# Shaping a nanobody against a DUF448 domain protein

A surface that mixes greasy and charged side chains poses a double problem: a binder must cover the hydrocarbon without leaving polar groups stripped of water and unpartnered. Our target, a DUF448 domain-containing protein from Actinomycetota, offers such a surface, with phenylalanine, valine and leucine set among arginines and glutamates. All structures and binding outcomes here are predictions, with no affinity measurements behind them.

Target sequence: MQGVDSGPVQSPEPTPARTCVGCRTRTTKVDLLRVVVDGDEFVADRQGRLTGRGAYLHPNRECFELAVRRKALFRALRVSGQTRLDRLTAMFAAQE

Starting nanobody: EVQLVESGGGLVQAGGSLRLSCVASGITIGDNLMAWYRQPPGNERDWVATIFSGNISYADSVKGRFTVSRDNAKNTLYLQMNSLEPEDTATYYCWDLFNNIWGQGTLVTVSS

A model of the two together, with the target as the first chain:
């Protein structure tokens, strides 16, 4: 009668969704770069092991540009405009 | 077409000063994120300084000696370089994130 599940196979562990702070699209976390503040600068947390508040970003120049233009990293990570962007920016500047 | 053109490079003795200019055409630089990079001979391009809105960051090796400024009326980014050292010898490039464009570079040679 009622109460039977339609999916007898164990579901894979769900991948959490996050919103890219650049394009504002919600997508799976594995497609996004986690950005945290370390000291006075934004850094990429490729392994997801750094502590603190994280913001998520597609690792492409377009989404990085949108995030910078909107000051989204500063807002999302609750830090001042004096927080350094140089290390994160270098990831996208070198892609000639 | 959008273009960045650096100028002001040259030969200078250690301890001297130079002012580099990066003039933009085809765009308005406004408060865009812009940066100075340099490439020493035979080496990779190194970050020097970044300006975004009213905030400027410098590489540790140039802090206190280099100053970035922006003149929006002239659509120009500047790099004032003081107390130059032979290690500052490089081709200096400006870069605009929002337009993803580099200048051609200007060579700075600091003699000892």
């Amino acid at each position: 009668m009622q109460g039977v599940d339609s999916g007898p196979v164990q579901s894979p562990e769900p991948t959490p969704a996050r919103t890219c702070v650049g394009c504002r699209t919600r997508t799976t976390k594995v497609d996004l770069l986690r950005v945290v503040v370390d000291g006075d600068e934004f850094v990429a947390d490729r392994q997801g092991r750094l502590t603190g508040r994280g913001a998520y970003l597609h690792p492409n120049r377009e989404c990085f540009e949108l995030a910078v233009r909107r000051k989204a990293l500063f807002r999302a990570l609750r830090v001042s405009g004096q927080t350094r962007l140089d290390r994160l920016t270098a990831m996208f500047a070198a892609q000639e | 077409e959008v273009q960045l053109v650096e100028s002001g490079g040259g030969l200078v003795q250690a301890g001297g000063s130079l002012r580099l200019s990066c003039v933009a055409s085809g765009i308005t630089i406004g408060d865009n994120l812009m940066a100075w990079y340099r490439q020493p001979p035979g080496n990779e391009r190194d970050w020097v300084a970044t300006i975004f809105s009213g905030n400027i960051s410098y590489a540790d090796s140039v802090k206190g000696r280099f100053t970035v400024s922006r003149d929006n009326a002239k659509n120009t980014l500047y790099l004032q370089m003081n107390s130059l050292e032979p290690e500052d010898t490089a081709t200096y490039y400006c870069w605009d994130l929002f337009n993803n464009i580099w200048g051609q570079g200007t060579l700075v040679t600091v003699s000892s």

Residues are numbered sequentially along each chain, without an antibody numbering scheme. Each round alters the working design, the best so far, and is judged against it. Changes are discarded unless they improve on it.

## Round 1

We begin with T50I in CDR2 and F98L in CDR3. The predicted call is much weaker binding.

The binder's Thr50 only grazes target Asp86, whereas its Phe98 lies against target Glu65, Val68 and Arg69. Leucine may cover that patch less well, but the variant has no reliable placement on the target to confirm this.

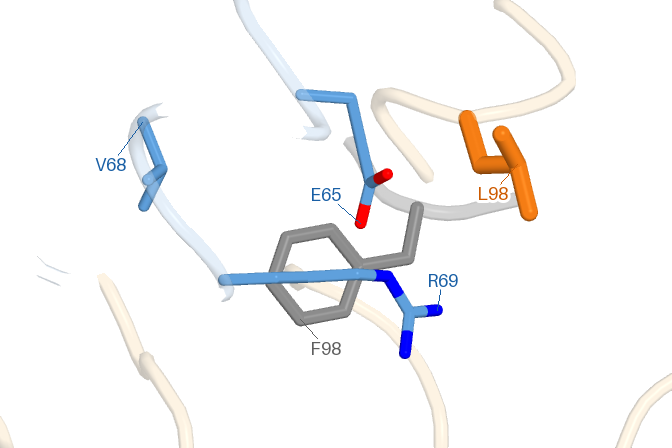
F98L near target Glu65, Val68 and Arg69, with the old side chain gray, the new one orange and target residues blue. Dashes in these pictures mark polar contacts in a single prediction; the description keeps to bonds found in a majority of the models.

## Round 2

S53T in CDR2 and L97F in CDR3 seem to diminish predicted affinity.

The binder's Ser53 brushes target Lys71, and its Leu97 rests on target Phe64 and Val68. Both replacements add bulk, so crowding is possible, although the resulting complex is too uncertain to show it.

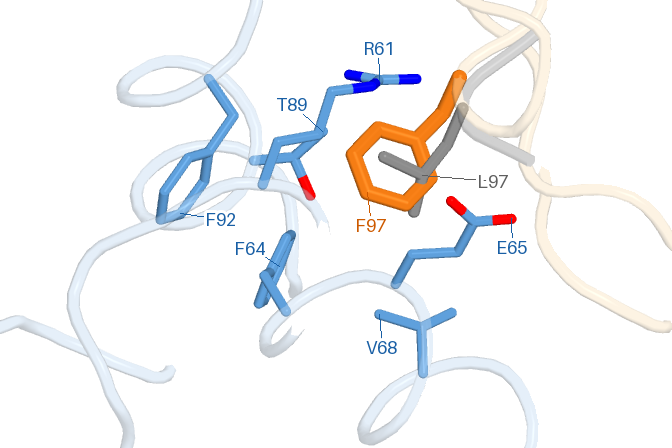
L97F among target Arg61, Phe64, Glu65 and Val68.

## Round 3

Following F52V and S57Q in CDR2 and N100Y in CDR3, the nanobody is expected to bind more tightly. This becomes the working design.

The binder's Ser57 merely rests on target Arg84. The longer Gln57 adds packing on Leu85 and hydrogen bonds to the target backbone at Gly81, Thr83 and Leu85. An amide, both donor and acceptor, suits such exposed backbone.

The binder's Tyr100 gives up asparagine's hydrogen bond to target Arg61, but packs on Arg61, Gln95 and Glu96 and bonds to the Gln95 backbone. Its Val52 touches target Val68 and Arg69, abandoning the ring's contacts with Lys71, Phe74 and Leu85. The whole binder also shifts, so this round alone cannot apportion credit.

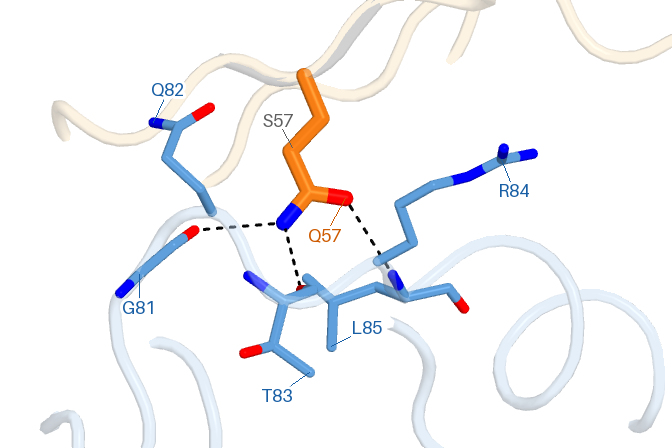
S57Q beside target Gly81 through Leu85, with the old binder overlaid on the new pose.

## Round 4

Next come N55D in CDR2, with W95R and Y100I in CDR3. The prediction is a large loss of binding.

In the working design, Trp95 covers target Thr89, Phe92 and Ala93, a largely nonpolar patch ill suited to arginine's charge. The other changes disturb hydrogen bonds from the binder's Asn55 and Tyr100 to the target backbone. With no dependable model of the complex, any could be responsible.

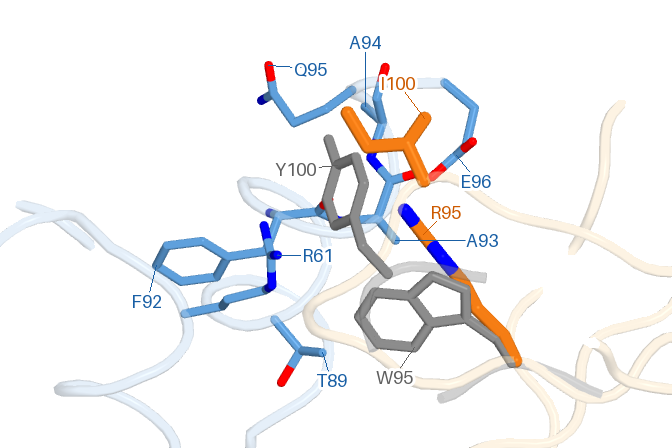
Y100I and W95R, overlaid on the earlier pose, near target Arg61, Phe92, Ala93 and Gln95.

## Round 5

L33Q in CDR1, N55Q and L97V appear to cut predicted affinity sharply.

The binder's Leu33 packs on target Glu65, its Leu97 on Arg61 and Phe64, and its Asn55 bonds to the Gly81 backbone. Altering polarity or reach at all these places may spoil the fit; no trustworthy pose emerges.

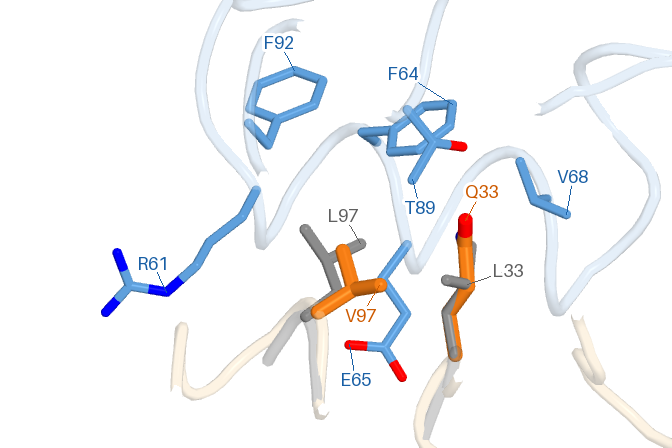
L33Q and L97V, overlaid on the earlier pose, near target Arg61, Phe64 and Glu65.

## Round 6

With N32G in CDR1 and V52S, the nanobody is predicted to bind far less tightly.

The binder's Asn32 hardly meets the target, but glycine could loosen its loop. Serine removes the hydrocarbon that Val52 presents to target Val68 and Arg69. Both explanations are inferences, since the binding mode is unresolved.

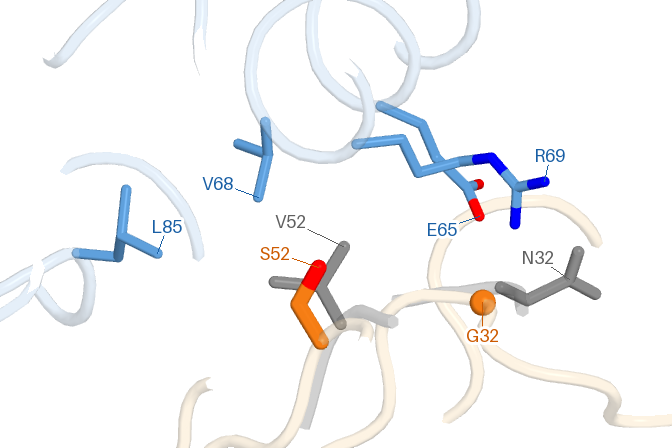
V52S and N32G near target Glu65, Val68 and Arg69.

## Round 7

This round combines N32G, V52E and F98L. The computed verdict is much weaker binding.

Glutamate at binder position 52 might pair with target Arg69, but it would also bring charge against nonpolar Val68. Meanwhile, the Phe98 ring leaves target Glu65. The model cannot place this variant convincingly.

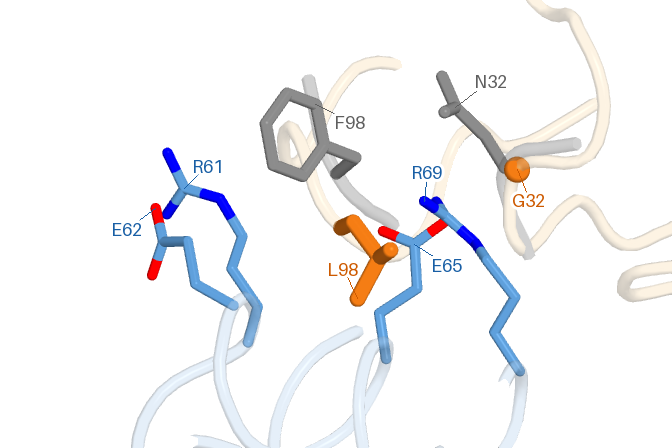
F98L and N32G, overlaid on the earlier pose, near target Glu62, Glu65 and Arg69.

## Round 8

L97Y and F98W seem to lower modelled affinity greatly.

Neighboring binder residues both grow where CDR3 meets target Arg61, Phe64 and Glu65. The helix may leave too little room, though no credible complex is available to inspect.

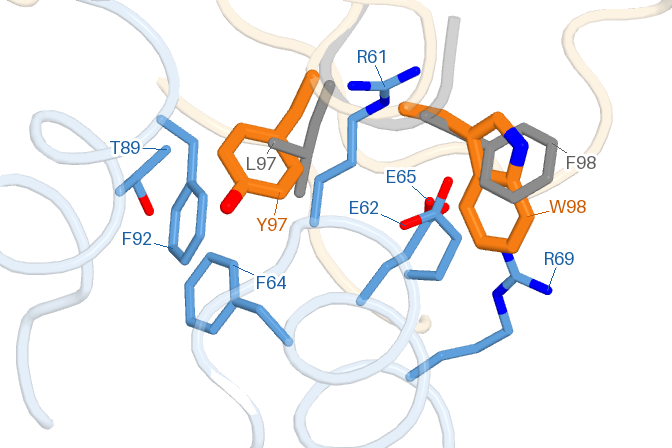
L97Y and F98W, overlaid on the earlier pose, near target Arg61, Phe64 and Glu65.

## Round 9

After D31P in CDR1 and V52S, the nanobody is expected to bind less tightly.

The binder's Pro31 packs on target Arg69, which Asp31 only skims. Its Ser52, however, scarcely reaches Val68, supporting the idea that this position needs nonpolar bulk. Farther away, the binder's Trp95 loses target Phe92, and its Leu97 loses a backbone hydrogen bond to Arg61.

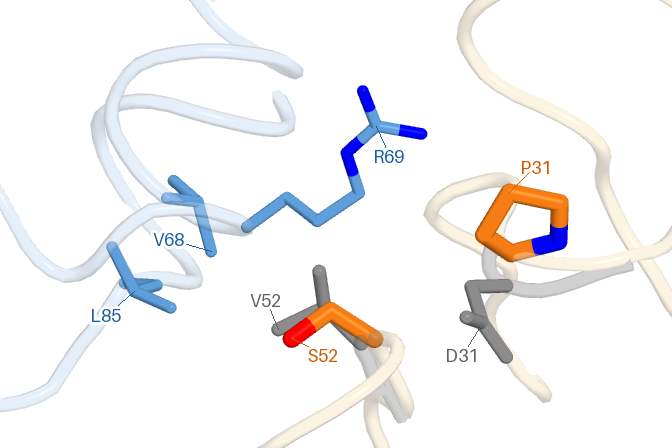
V52S and D31P near target Val68, Arg69 and Leu85.

## Round 10

Now consider V52F and Q57A. The forecast is a steep fall in binding.

Phenylalanine is the binder's original residue at 52, whereas alanine cannot reproduce Gln57's hydrogen bonds to the target backbone. Losing the amide is the likelier cause, but the pose is too uncertain to verify that.

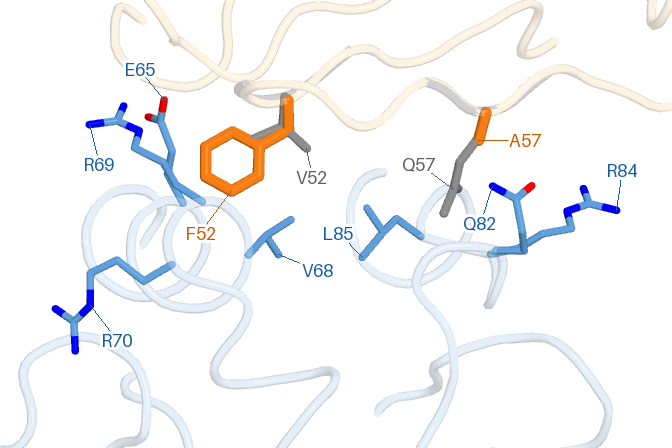
Q57A and V52F, overlaid on the earlier pose, near target Val68, Arg69, Arg84 and Leu85.

## Round 11

L33H, L97D and F98V appear to reduce predicted affinity severely.

These changes replace the binder's hydrophobic cover over target Arg61, Phe64 and Glu65, and Asp97 could be repelled by Glu65. Without a settled pose, their effects remain inseparable.

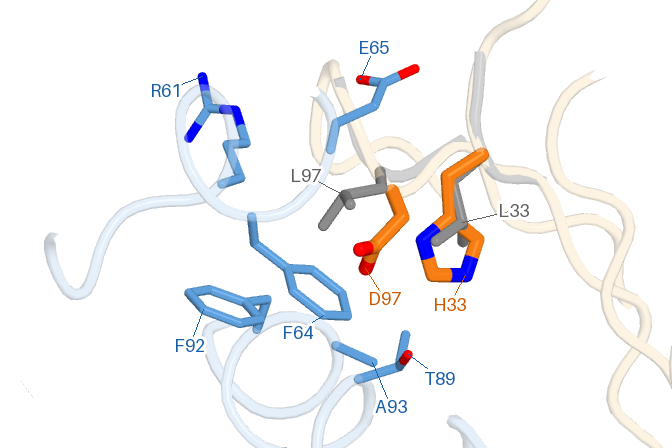
L97D and L33H, overlaid on the earlier pose, near target Arg61, Phe64 and Glu65.

## Round 12

Following Q57K and L97F, the nanobody is predicted to hold the target far more weakly.

Lysine at binder position 57 cannot accept hydrogen bonds and would bring positive charge near target Arg84. Phenylalanine at 97 may again crowd the helix. Neither idea can be checked, as the placement is unreliable.

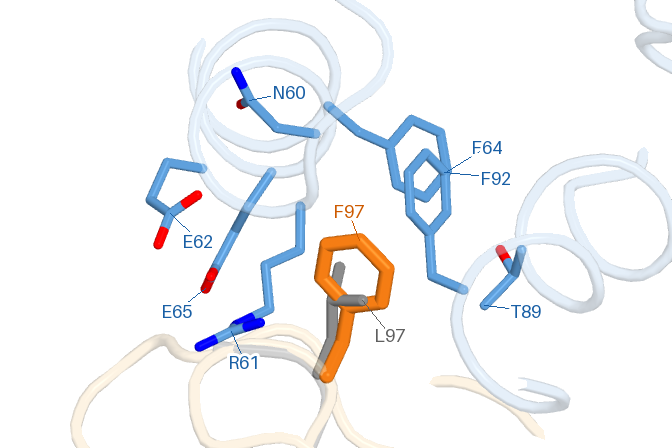
L97F, overlaid on the earlier pose, near target Arg61, Phe64 and Glu65.

## Round 13

Here the changes are W95V and L97K. The predicted call is greatly reduced binding.

Valine probably cannot span target Thr89, Phe92 and Ala93 as the binder's tryptophan does, and Lys97 would sit near the like-charged target Arg61. No convincing complex results.

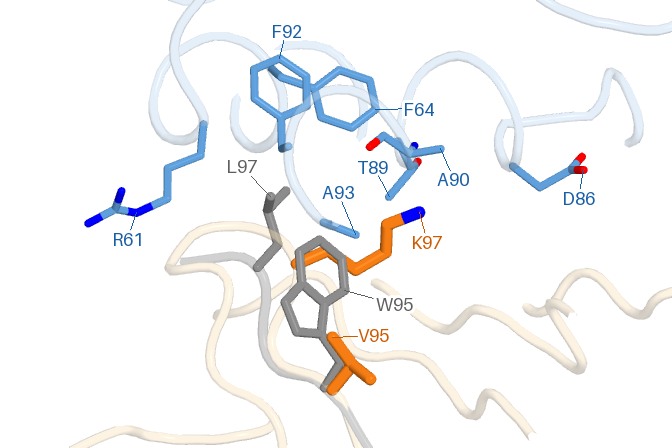
L97K and W95V, overlaid on the earlier pose, near target Arg61, Phe64, Thr89 and Phe92.

## Round 14

V52F and Y100N seem to enhance predicted affinity, and both enter the working design.

The binder's Phe52 reaches target Phe74 and Leu85 as well as Val68, plausibly covering this hydrophobic cluster better than valine. Its Asn100 retains packing on target Arg61 but releases Gln95 and Glu96. The hydrogen bond from binder Asn55 to Gly81 also disappears, as does Gln57's packing on Leu85.

Both changes are reversions, leaving S57Q as the only difference from the start. That isolates glutamine as a predicted gain in its own right.

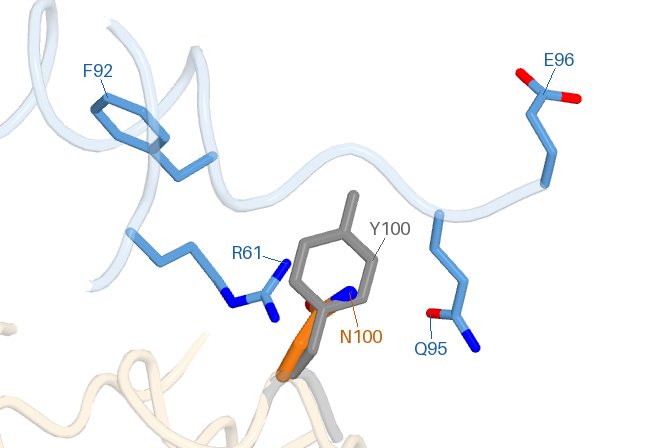
Y100N near target Arg61, Gln95 and Glu96.

## Round 15

With N32S, S53Y and Q57S, the nanobody is expected to bind less tightly.

The binder's Ser32 loses asparagine's hydrogen bond to target Arg69, while its Tyr53 finds Lys71. Its Ser57 trades the backbone hydrogen bonds for one to target Asp86. The pose shifts, and binder Phe52 leaves target Phe74 while gaining Lys71. The new contacts apparently do not repay the losses.

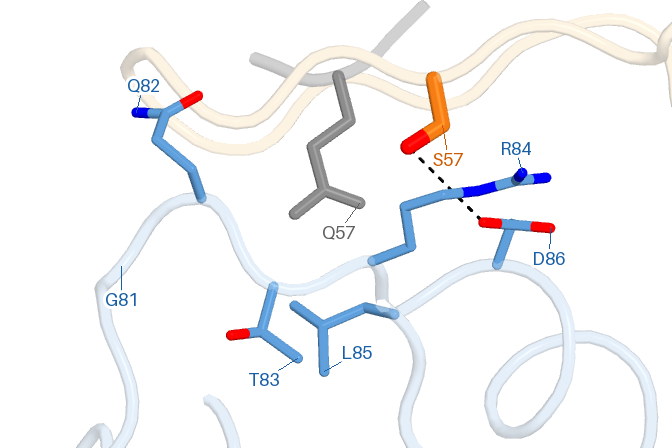
Q57S beside target Gly81 through Asp86.

## Round 16

We turn to N32R and L97N. The computed verdict is stronger binding, so both are carried forward.

The binder's Leu97 lies on target Arg61, Phe64, Glu65 and Phe92. Asn97 keeps the packing on Arg61 and hydrogen-bonds to its backbone and to Glu65, as a small neutral amide can among mixed charges. Binder Leu33 now covers target Phe64 and Val68, perhaps compensating for the lost leucine, and Ser53 bonds to the Arg69 backbone.

Binder Arg32 loses the hydrogen bond to target Arg69 and makes only glancing contact, so its contacts do not explain the gain. Neither change is tested alone.

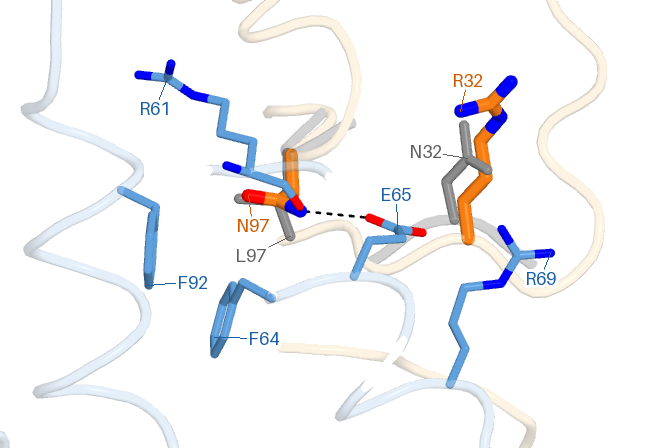
L97N and N32R near target Arg61, Phe64, Glu65 and Arg69.

## Round 17

S53Y, Q57S and N97L appear to diminish modelled affinity greatly.

Each replaces a binder side chain that hydrogen-bonds to the target backbone: Ser53 at Arg69, Gln57 around Thr83, and Asn97 at Arg61. Their combined loss may explain why no secure pose is found.

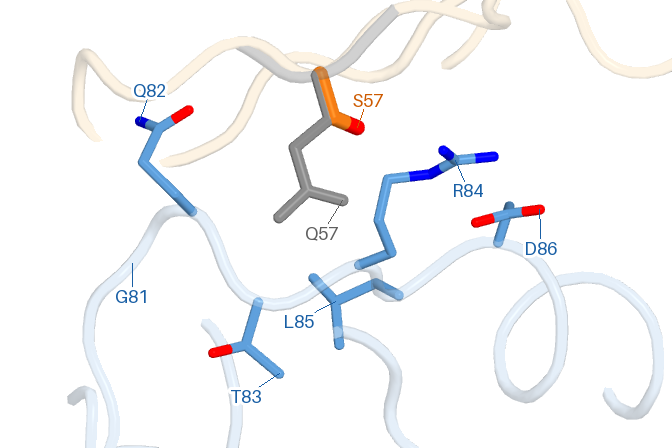
Q57S, overlaid on the earlier pose, beside target Gly81 through Asp86.

## Round 18

Following Q57S and W95L, the nanobody is predicted to bind far less tightly.

Serine shortens the binder's reach toward the target loop, and leucine offers less surface to target Thr89, Phe92 and Ala93. Both are plausible costs, but the complex remains ill defined.

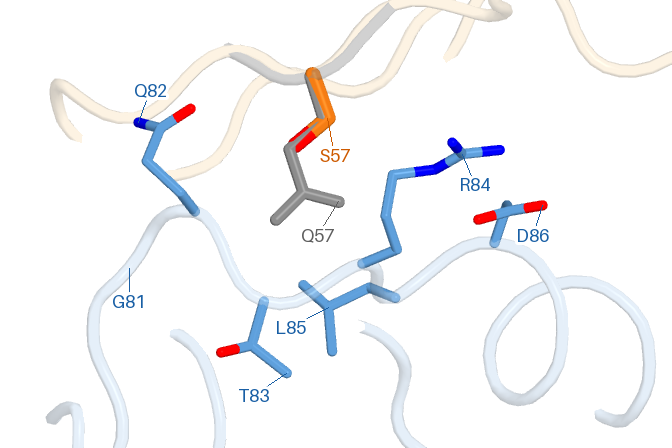
Q57S, overlaid on the earlier pose, near target Thr83, Arg84 and Leu85.

## Round 19

This round pairs W95N with F98L. The prediction is reduced binding.

The binder's Leu98 still packs on target Glu62 and Glu65, as phenylalanine does. Its Asn95 makes no lasting contact, and its Asn97 loses the bond to the Arg61 backbone. The contacts point toward the missing tryptophan, without isolating it.

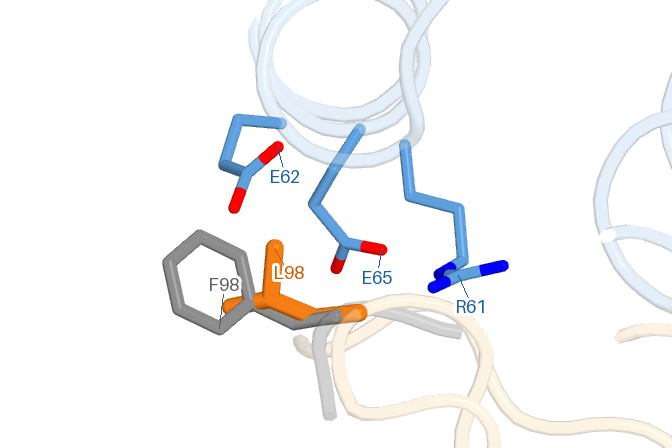
F98L near target Arg61, Glu62 and Glu65.

## The resulting design

The best design comes from round 16 and carries N32R, S57Q and L97N. Its modelled interface is confident, and it is predicted to bind far better than the start.

Final sequence: EVQLVESGGGLVQAGGSLRLSCVASGITIGDRLMAWYRQPPGNERDWVATIFSGNIQYADSVKGRFTVSRDNAKNTLYLQMNSLEPEDTATYYCWDNFNNIWGQGTLVTVSS

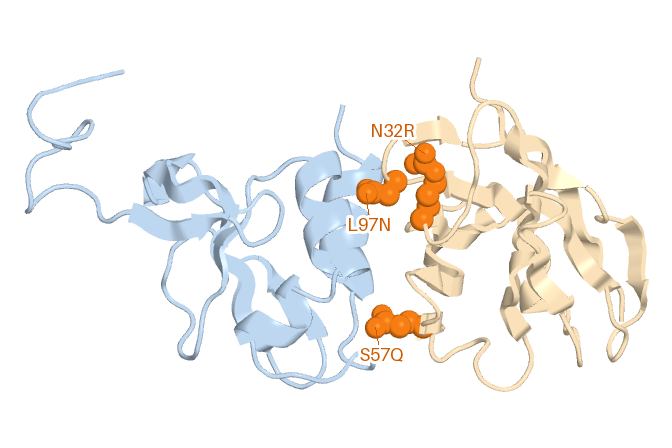
The final complex, with the target pale blue, the binder pale orange and side chains that differ from the start shown as orange spheres.

## What this target asks of a binder

The predictions favor large aromatics on the target's nonpolar patches: binder Phe52 against Val68, Phe74 and Leu85, and binder Trp95 against Thr89, Phe92 and Ala93. The binder's Leu33 covers target Phe64 and Val68, while its Phe98 rests on Glu62 and Glu65.

They also favor neutral polar groups that reach the target backbone. Binder Gln57, bonding to Gly81, Thr83 and Leu85, has the clearest support, followed by Asn97 at Arg61 and Ser53 at Arg69. In the final model, binder Asp31 and Asp60 add salt bridges to target Arg69 and Arg84.

The predictions argue against shortening or charging binder position 57, putting polar residues at 52, replacing Trp95, and placing rings or charges at 97. These cautions are provisional, because each rests on variants carrying several changes.